A lysine on a helix of the target, a bacterial DUF2087 domain-containing protein, faces a cluster of acidic side chains on a 75-residue minibinder. All structures and outcomes here come from computed predictions of the interface, with nothing measured.

Target sequence: MSKINVDEFEKRLEALCLKKGGRGLPRKRQDQHILFKSIALILEPHRDYSESELNEVLKQWLAKIGQKIEIDHVTLRRHLVDEGYISRDRAGMLYKVNDAKMADLFEPETNAINPAKVIEKALKRKEQKKRQYLNRTKRN

Starting binder: GIEEYRAEFEAFAARAEALFKEIGKDTPEVRRFKVTLELLVRNSNDAETLEEMERVRQKWLAFLEAFEAYVAANG

Computed backbone of the complex, before any changes:
């Protein structure tokens, strides 16, 4: 079917990350892929990552983007490997981005998205609306 | 510094606009380059730290290399 475009990706990412969901990954497969793509986007293409380097990126993702997703970084890394977003080298110690899955599911221009800024801006808009509402009800 | 990055981003955007004028077509491939340009401009404006700006610069260079090659092959 059609690949996920920029607008759809950003809209779904905001919906998934700004609202508290259930435990773990979202139930729908497409929503899982939105989250996995957003992780791959903060990794450098063509860079080899040790497990500890990759774990630090995953912890940063959980802190900045996936704050409301109740999953630990070890489980998240396992999903990324299993779903083909990250490959492990033959020696068994280095990880890198595998872009084949993303090319199948996402329009290529989604590769230019900065997901941390998408979520940062969405949180600021939510806070601004809350303050505007409180100020309006307080004065009127 | 930050000012040097911002000047470079403006130069990259100007180069991209010149390439769009040179190709002069409205095809699906050209439209994808337009979407990518819009995202890179947004990323340039959003970047706050030198580390962020360097990552955006790397993406600009990759984009322009690809678009220049595309225009050379299809212009």

That lysine is target K117, met by binder D46, E48 and E52. The binder's second helix also lies against target V6, P108, E109 and A112. Each trial alters the parent sequence, meaning the best design so far, and all substitutions are in the binder.

## Trial 1

Q: Binder N45, in helix 2, has no steady contact with the target. What does N45K do?

A: It is predicted to be harmless, but brings no gain and is not kept. The lysine finds no steady partner either, which probably leaves its charge with little to do.

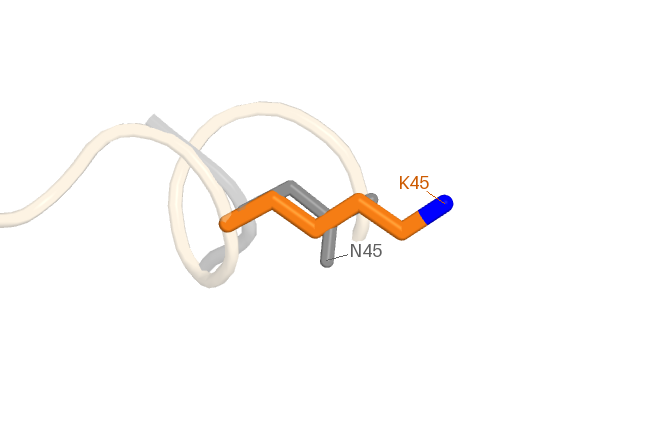
N45K is shown with the old side chain gray and the new one orange; target residues, blue in close-ups, are too distant to appear here. The close-ups each come from a single predicted structure, whose polar contacts are dashed; a bond that most other predictions lack is treated as absent in the text.

## Trial 2

Q: Binder L39 rests against target V6 and A112. Binder D46 touches target K117, shares a backbone hydrogen bond with it and forms a salt bridge with K121, while binder A66 has no steady partner. How does L39Q+D46N+A66S fare?

A: Predicted affinity is far lower, and the parent sequence stays. The variant cannot be placed reliably on the target. Glutamine makes a hydrophobic contact polar and asparagine removes the charge of a salt bridge, so either could be responsible.

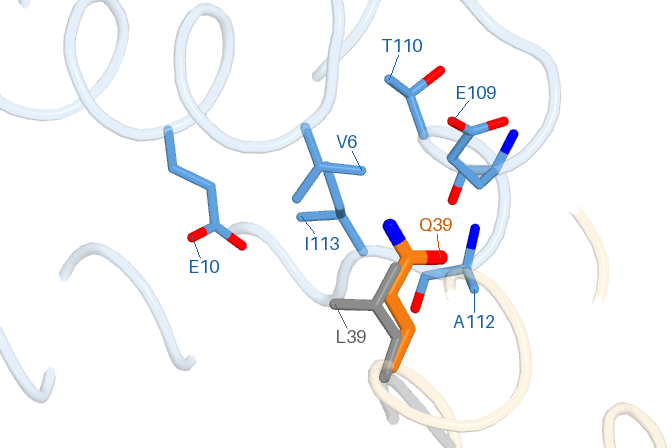
L39Q is laid onto the parent's pose near target V6, E109 and A112.

## Trial 3

Q: Binder T36 grazes target E109 and A112. In helix 3, binder V56 makes no lasting contact and K59 just reaches target N111. What follows from T36V+V56A+K59Q?

A: The variant comes out ahead in the prediction and becomes the parent sequence. V36 now packs against target E109, A56 has no steady contact, and Q59 brushes target N111 and A112. Exchanging threonine's hydroxyl for a methyl may improve packing on the glutamate's carbon chain, but none of the substitutions is tested alone.

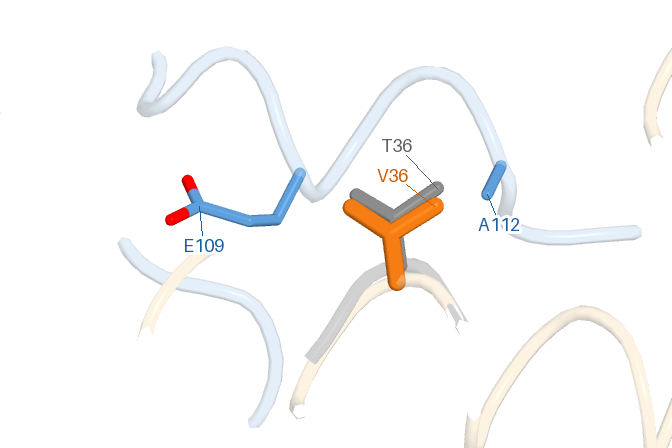
T36V appears beside target E109 and A112.

## Trial 4

Q: Binder V35, in helix 2, leans on target E109. What is the effect of V35T?

A: It is predicted to be helpful and is carried forward. T35 still leans on E109, so the contacts do not explain the gain. Threonine keeps valine's branched shape while adding a hydroxyl, which may sit more comfortably beside a charged residue.

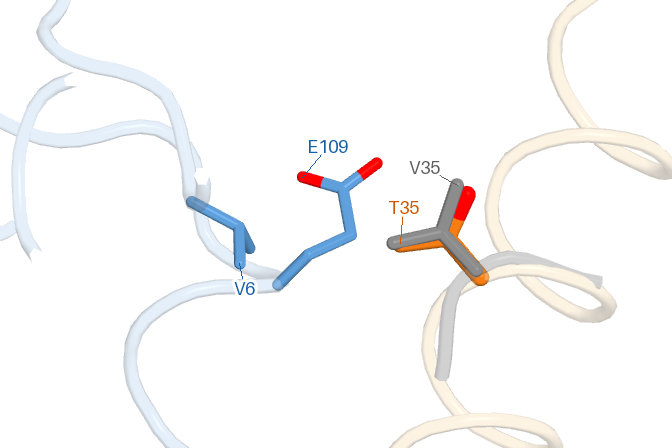
V35T is shown with target V6 and E109.

## Trial 5

Q: Binder G1 at the chain's start, E38 in helix 2 and E51 in helix 3 all lack steady target contacts. Does G1S+E38R+E51A make a difference?

A: Predicted affinity is about the same, and the parent sequence is retained. The new residues do not engage the target either, suggesting that charge can shift considerably at these positions.

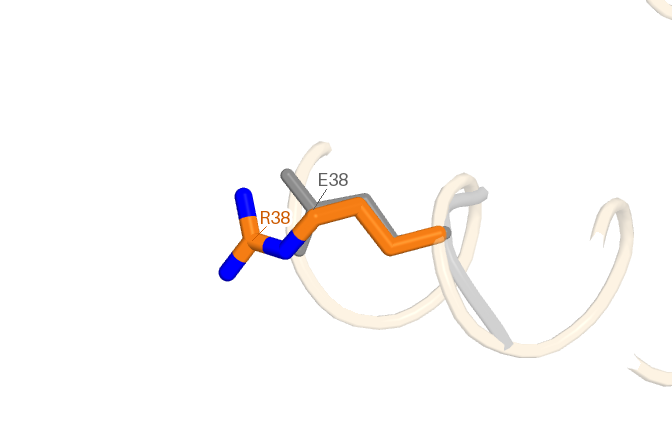
E38R is shown with no target residue near enough to draw.

## Trial 6

Q: Binder T35 sits against target E109, whereas binder F33 and A66 have no regular partner on the target. What happens with F33Y+T35V+A66E?

A: It comes out behind in the prediction and is dropped. V35 keeps the E109 contact, and Y33 and E66 gain none. Undoing the substitution from trial 4 is the likeliest cause, though the other two may contribute.

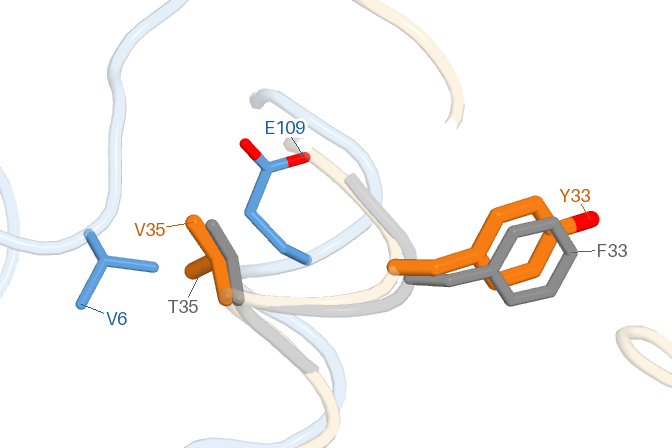
T35V and F33Y appear with target V6 and E109.

## Trial 7

Q: Binder V36 touches target E109, binder E52 pairs with target K117, and binder R55 hydrogen-bonds to the backbone of target L41. How does V36F+E52D+R55Y compare?

A: In the prediction it scores far below the parent sequence, which stays. Yet F36 reaches target P108, E109 and A112, D52 keeps the salt bridge, and Y55 bonds to the target backbone at L41 and I113 while touching N114. New salt bridges appear elsewhere, although binder D46 stops packing against K117. These contacts do not readily explain the drop; perhaps the aromatic rings are too bulky for a relaxed fit.

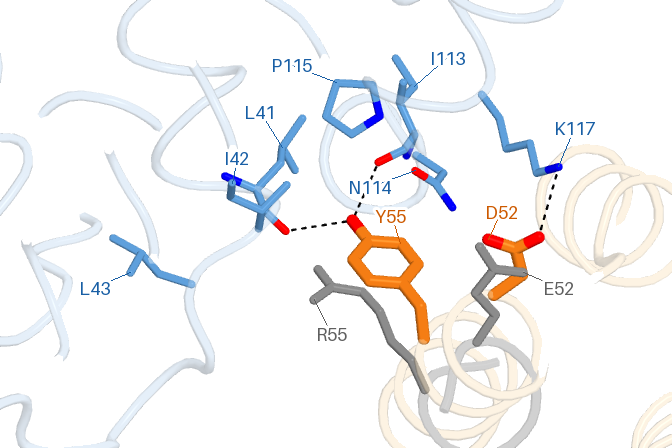
R55Y and E52D are shown with target residues including L41, I113, N114 and K117.

## Trial 8

Q: Binder R42 forms a salt bridge with target E10, close to the like charge of K121. Binder D46 engages target K117 and K121, and binder E52 pairs with K117. What does R42Y+D46E+E52K do?

A: It is predicted to be very harmful and is discarded. No dependable pose emerges. Tyrosine cannot form the E10 salt bridge, glutamate lengthens the acid at 46, and lysine at 52 would face another lysine, so disrupted charge pairing is a plausible cause.

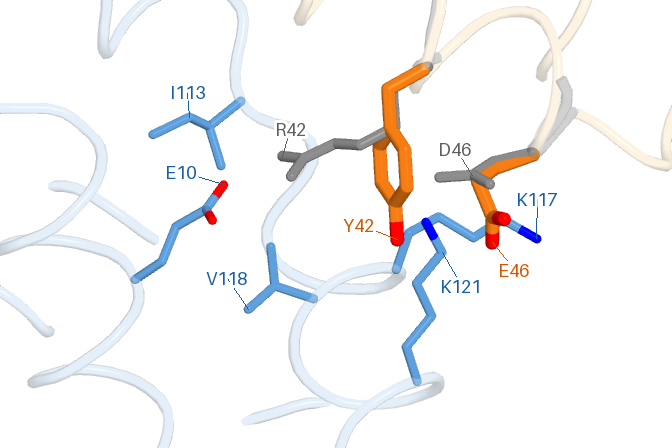
R42Y and D46E are overlaid on the parent's pose near target E10, K117 and K121.

## Trial 9

Q: Binder T35 contacts target E109, binder L39 contacts target V6 and A112, and binder Q59 skims target N111 and A112. Where does T35V+L39Q+Q59R land?

A: It lands far behind in the prediction, leaving the parent sequence in place. Its position on the target is uncertain. L39Q also appears in trial 2, which hints that this spot needs a hydrophobic side chain, but losing T35 probably costs something too.

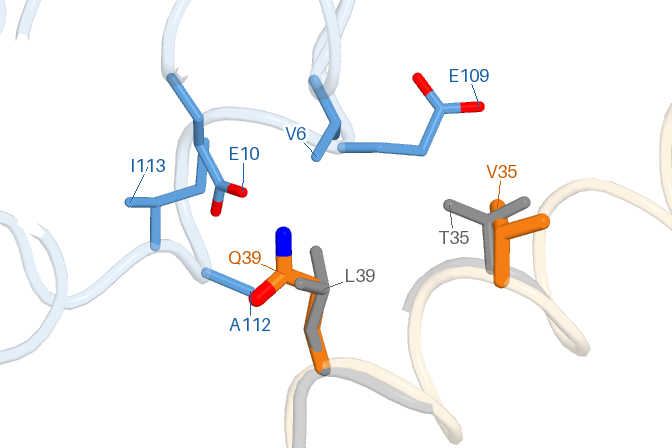
L39Q and T35V are set on the parent's pose beside target V6, E109 and A112.

## Trial 10

Q: Binder L39 lies on target V6 and A112, while binder R42 and R55 reach target E10 and the L41 backbone, respectively. What comes of L39K+R42H+R55V?

A: Predicted affinity is much lower, and the variant is not kept. Without a trustworthy pose, only chemistry suggests why. Lysine brings charge to a nonpolar patch, histidine is shorter than arginine and mostly neutral, and valine's side chain cannot donate a hydrogen bond.

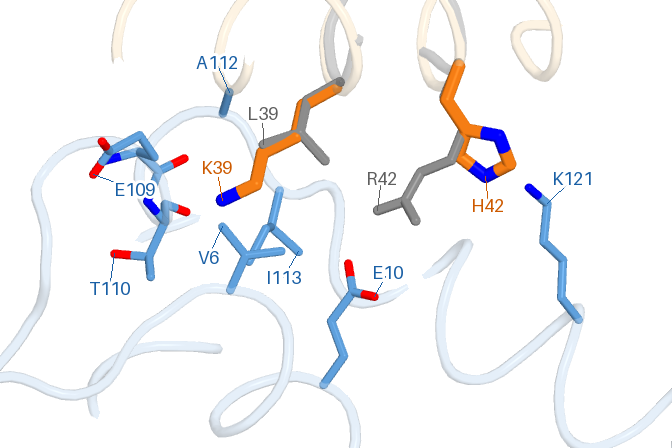
L39K and R42H are placed on the parent's pose near target V6, E10, A112 and K121.

## Trial 11

Q: Binder E4, in helix 1, has no lasting contact with the target. How does E4A fare?

A: It comes out about level in the prediction, so the parent sequence stands. Alanine makes no steady contact either, and it suits a helix, so the fold is probably undisturbed.

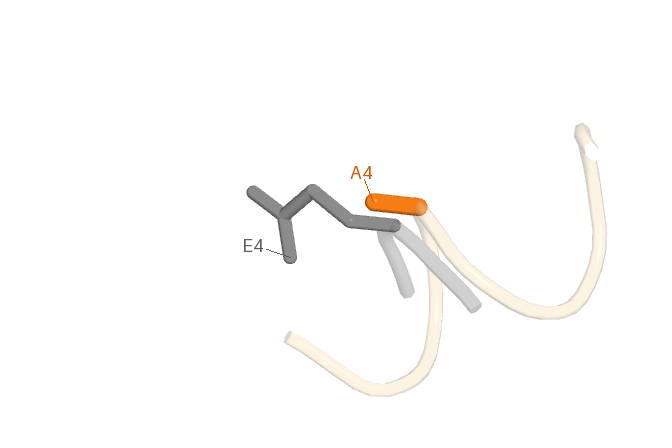
E4A is shown without target residues, as none lies close by.

## Trial 12

Q: Binder L39 meets target V6 and A112, binder E52 pairs with target K117, and binder Q59 lightly touches target N111 and A112. What is the effect of L39V+E52N+Q59M?

A: The combination is predicted to be strongly harmful and is set aside. It has no reliable placement. Valine is hydrophobic but may lack leucine's reach, and asparagine gives up the charge that attracts K117. Methionine's share cannot be separated from these.

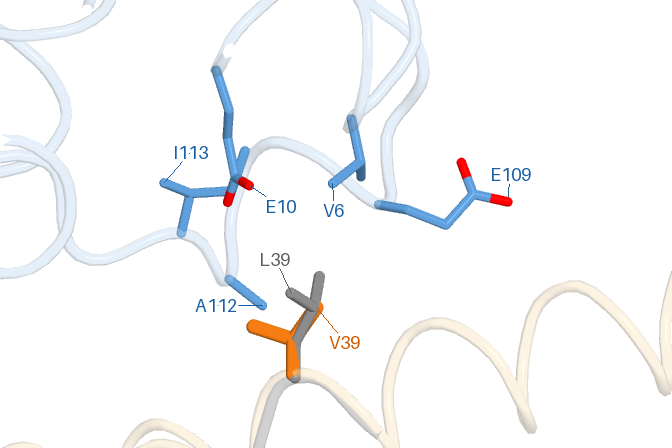
L39V is superimposed on the parent's pose with target V6, E109 and A112 nearby.

## Trial 13

Q: Binder L40 only brushes target A112, binder R42 pairs with target E10, and binder D46 holds target K117 and K121. What happens with L40Q+R42Y+D46K?

A: The variant scores far below the parent sequence in the prediction and is dropped. The binder adopts a different pose, with Y42 against target K64 and neither Q40 nor K46 in steady contact. Losing the E10 pairing while presenting a positive charge to the lysines may make the original arrangement unfavorable.

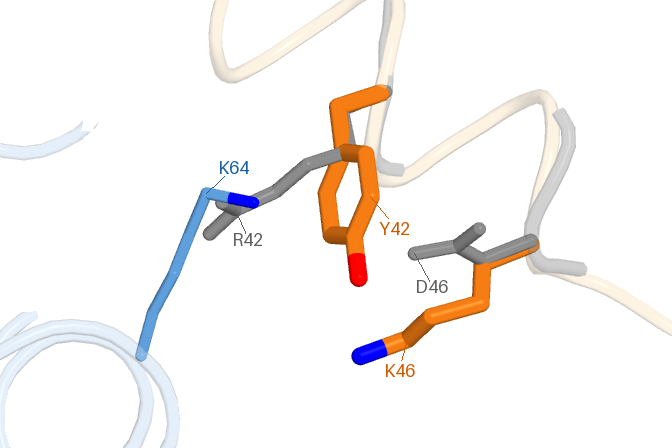
R42Y and D46K appear with target K64, with the old binder laid onto the new pose.

## Trial 14

Q: Binder L39 packs with target V6 and A112. Binder L40 grazes that same alanine, and binder N43 hydrogen-bonds to its backbone. How does L39V+L40F+N43Y compare?

A: Predicted affinity is far lower, so the parent sequence remains. In a shifted pose, V39 touches target V6, E109 and A112, F40 rests on A112, and Y43 bonds to target E10 while lying against I113, N114, K117 and V118. The bond from position 43 to A112 is gone, as is the packing of binder R32 on E109 and D46 on K117. The larger rings may push helix 2 out of its preferred position.

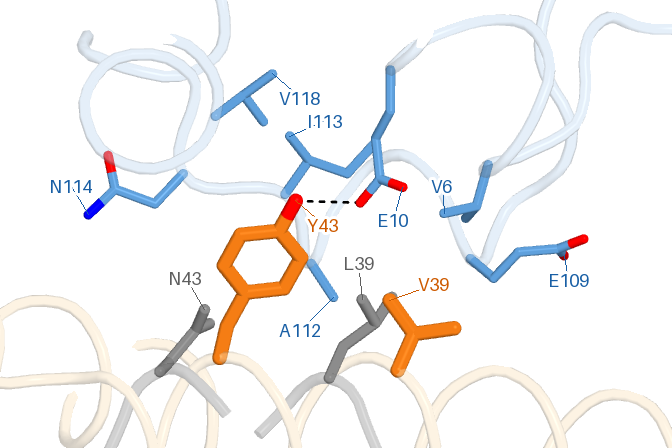
N43Y and L39V are shown among target V6, E10, A112, I113, N114 and V118.

## Trial 15

Q: Binder A14, in helix 1, has no steady target partner. What does A14E do?

A: It is predicted to be harmless, with no advantage, and is not adopted. The glutamate also stays clear of the target, presumably leaving its charge to the solvent.

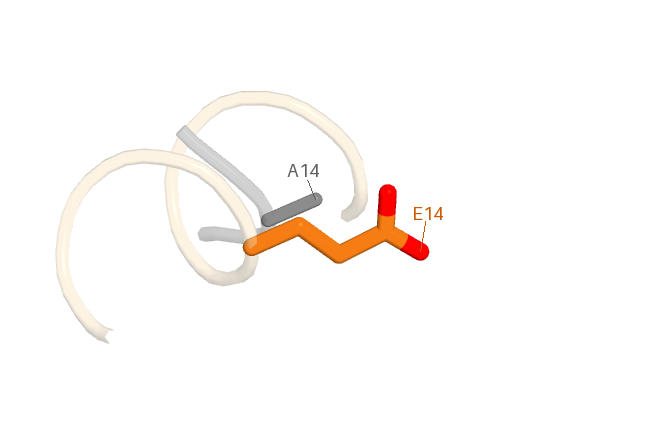
A14E is shown with no target residue in drawing range.

## Trial 16

Q: Binder T35, R42 and N43 contact target E109, E10 and the A112 backbone, respectively. What follows from T35F+R42H+N43L?

A: It falls far behind in the prediction and is discarded. The pose is too uncertain to read. Leucine's side chain cannot hydrogen-bond, histidine is a poor substitute in a salt bridge, and phenylalanine may crowd E109, so all three are suspects.

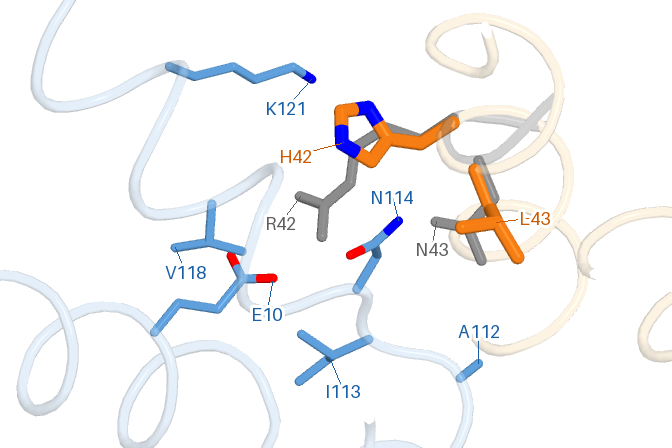
R42H and N43L are laid onto the parent's pose near target E10, A112 and K121.

## Trial 17

Q: Binder R32 and V36 both press against target E109, and binder D46 engages target K117 and K121. How does R32P+V36A+D46L fare?

A: It is predicted to be severely harmful, and the parent sequence is kept. No convincing complex is found. Proline may distort helix 2, alanine offers less packing surface, and leucine cannot pair with K121.

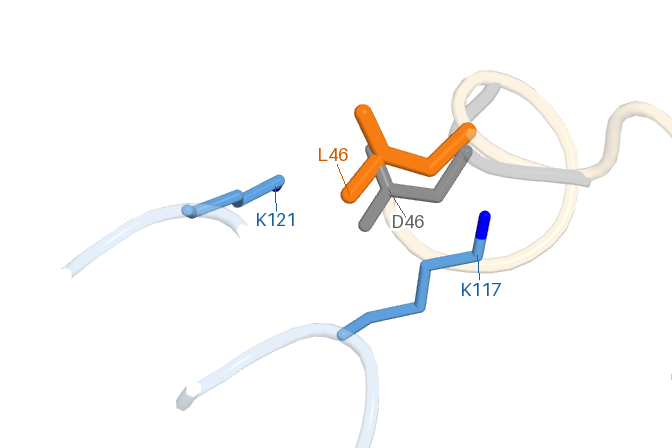
D46L is overlaid on the parent's pose beside target K117 and K121.

## Trial 18

Q: Binder R32 lies against target E109, and binder L40 just reaches target A112. Binder E48, in a loop, pairs with target K117 near the like charge of E120. What comes of R32M+L40N+E48Q?

A: Predicted affinity is much lower, and the variant is not adopted. Its pose is unresolved. Glutamine could ease repulsion from E120 but forfeits the salt bridge, methionine removes a positive charge near E109, and asparagine may weaken the helix.

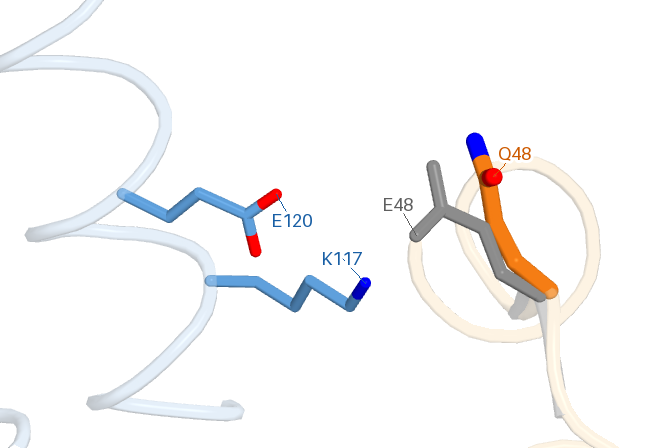
E48Q is placed on the parent's pose with target K117 and E120.

## What the target favors

The best design is the one from trial 4. It carries V35T+T36V+V56A+K59Q, has a confidently modelled interface, and shows far higher predicted affinity than the start.

Final binder: GIEEYRAEFEAFAARAEALFKEIGKDTPEVRRFKTVLELLVRNSNDAETLEEMERARQQWLAFLEAFEAYVAANG

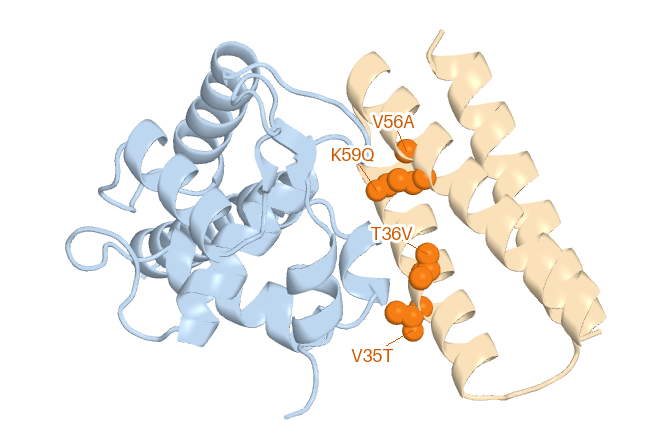
The final complex shows the target in pale blue and the binder in pale orange, with side chains that differ from the start as orange spheres.

The predictions favor compact side chains against target E109: threonine at binder position 35 and valine at 36, alongside R32. Only the threonine's benefit is shown in isolation. Further along helix 2, they favor hydrophobic L39 against target V6 and A112, and N43 as a hydrogen-bond partner for the A112 backbone. In helix 3, R55 supplies a similar bond to target L41.

Around this patch, the predictions favor complementary charges: binder R42 for target E10, D46 for target K121, and E48 and E52 for target K117. These preferences are inferred from combined substitutions, so their individual weights are uncertain. The substitutions tried at binder positions 1, 4, 14, 38, 45 and 51 make little difference.

The changes to avoid, going by the predictions, are polar or shorter residues at 39, removal or reversal of the paired charges, and aromatic bulk at the interface, even when it adds contacts.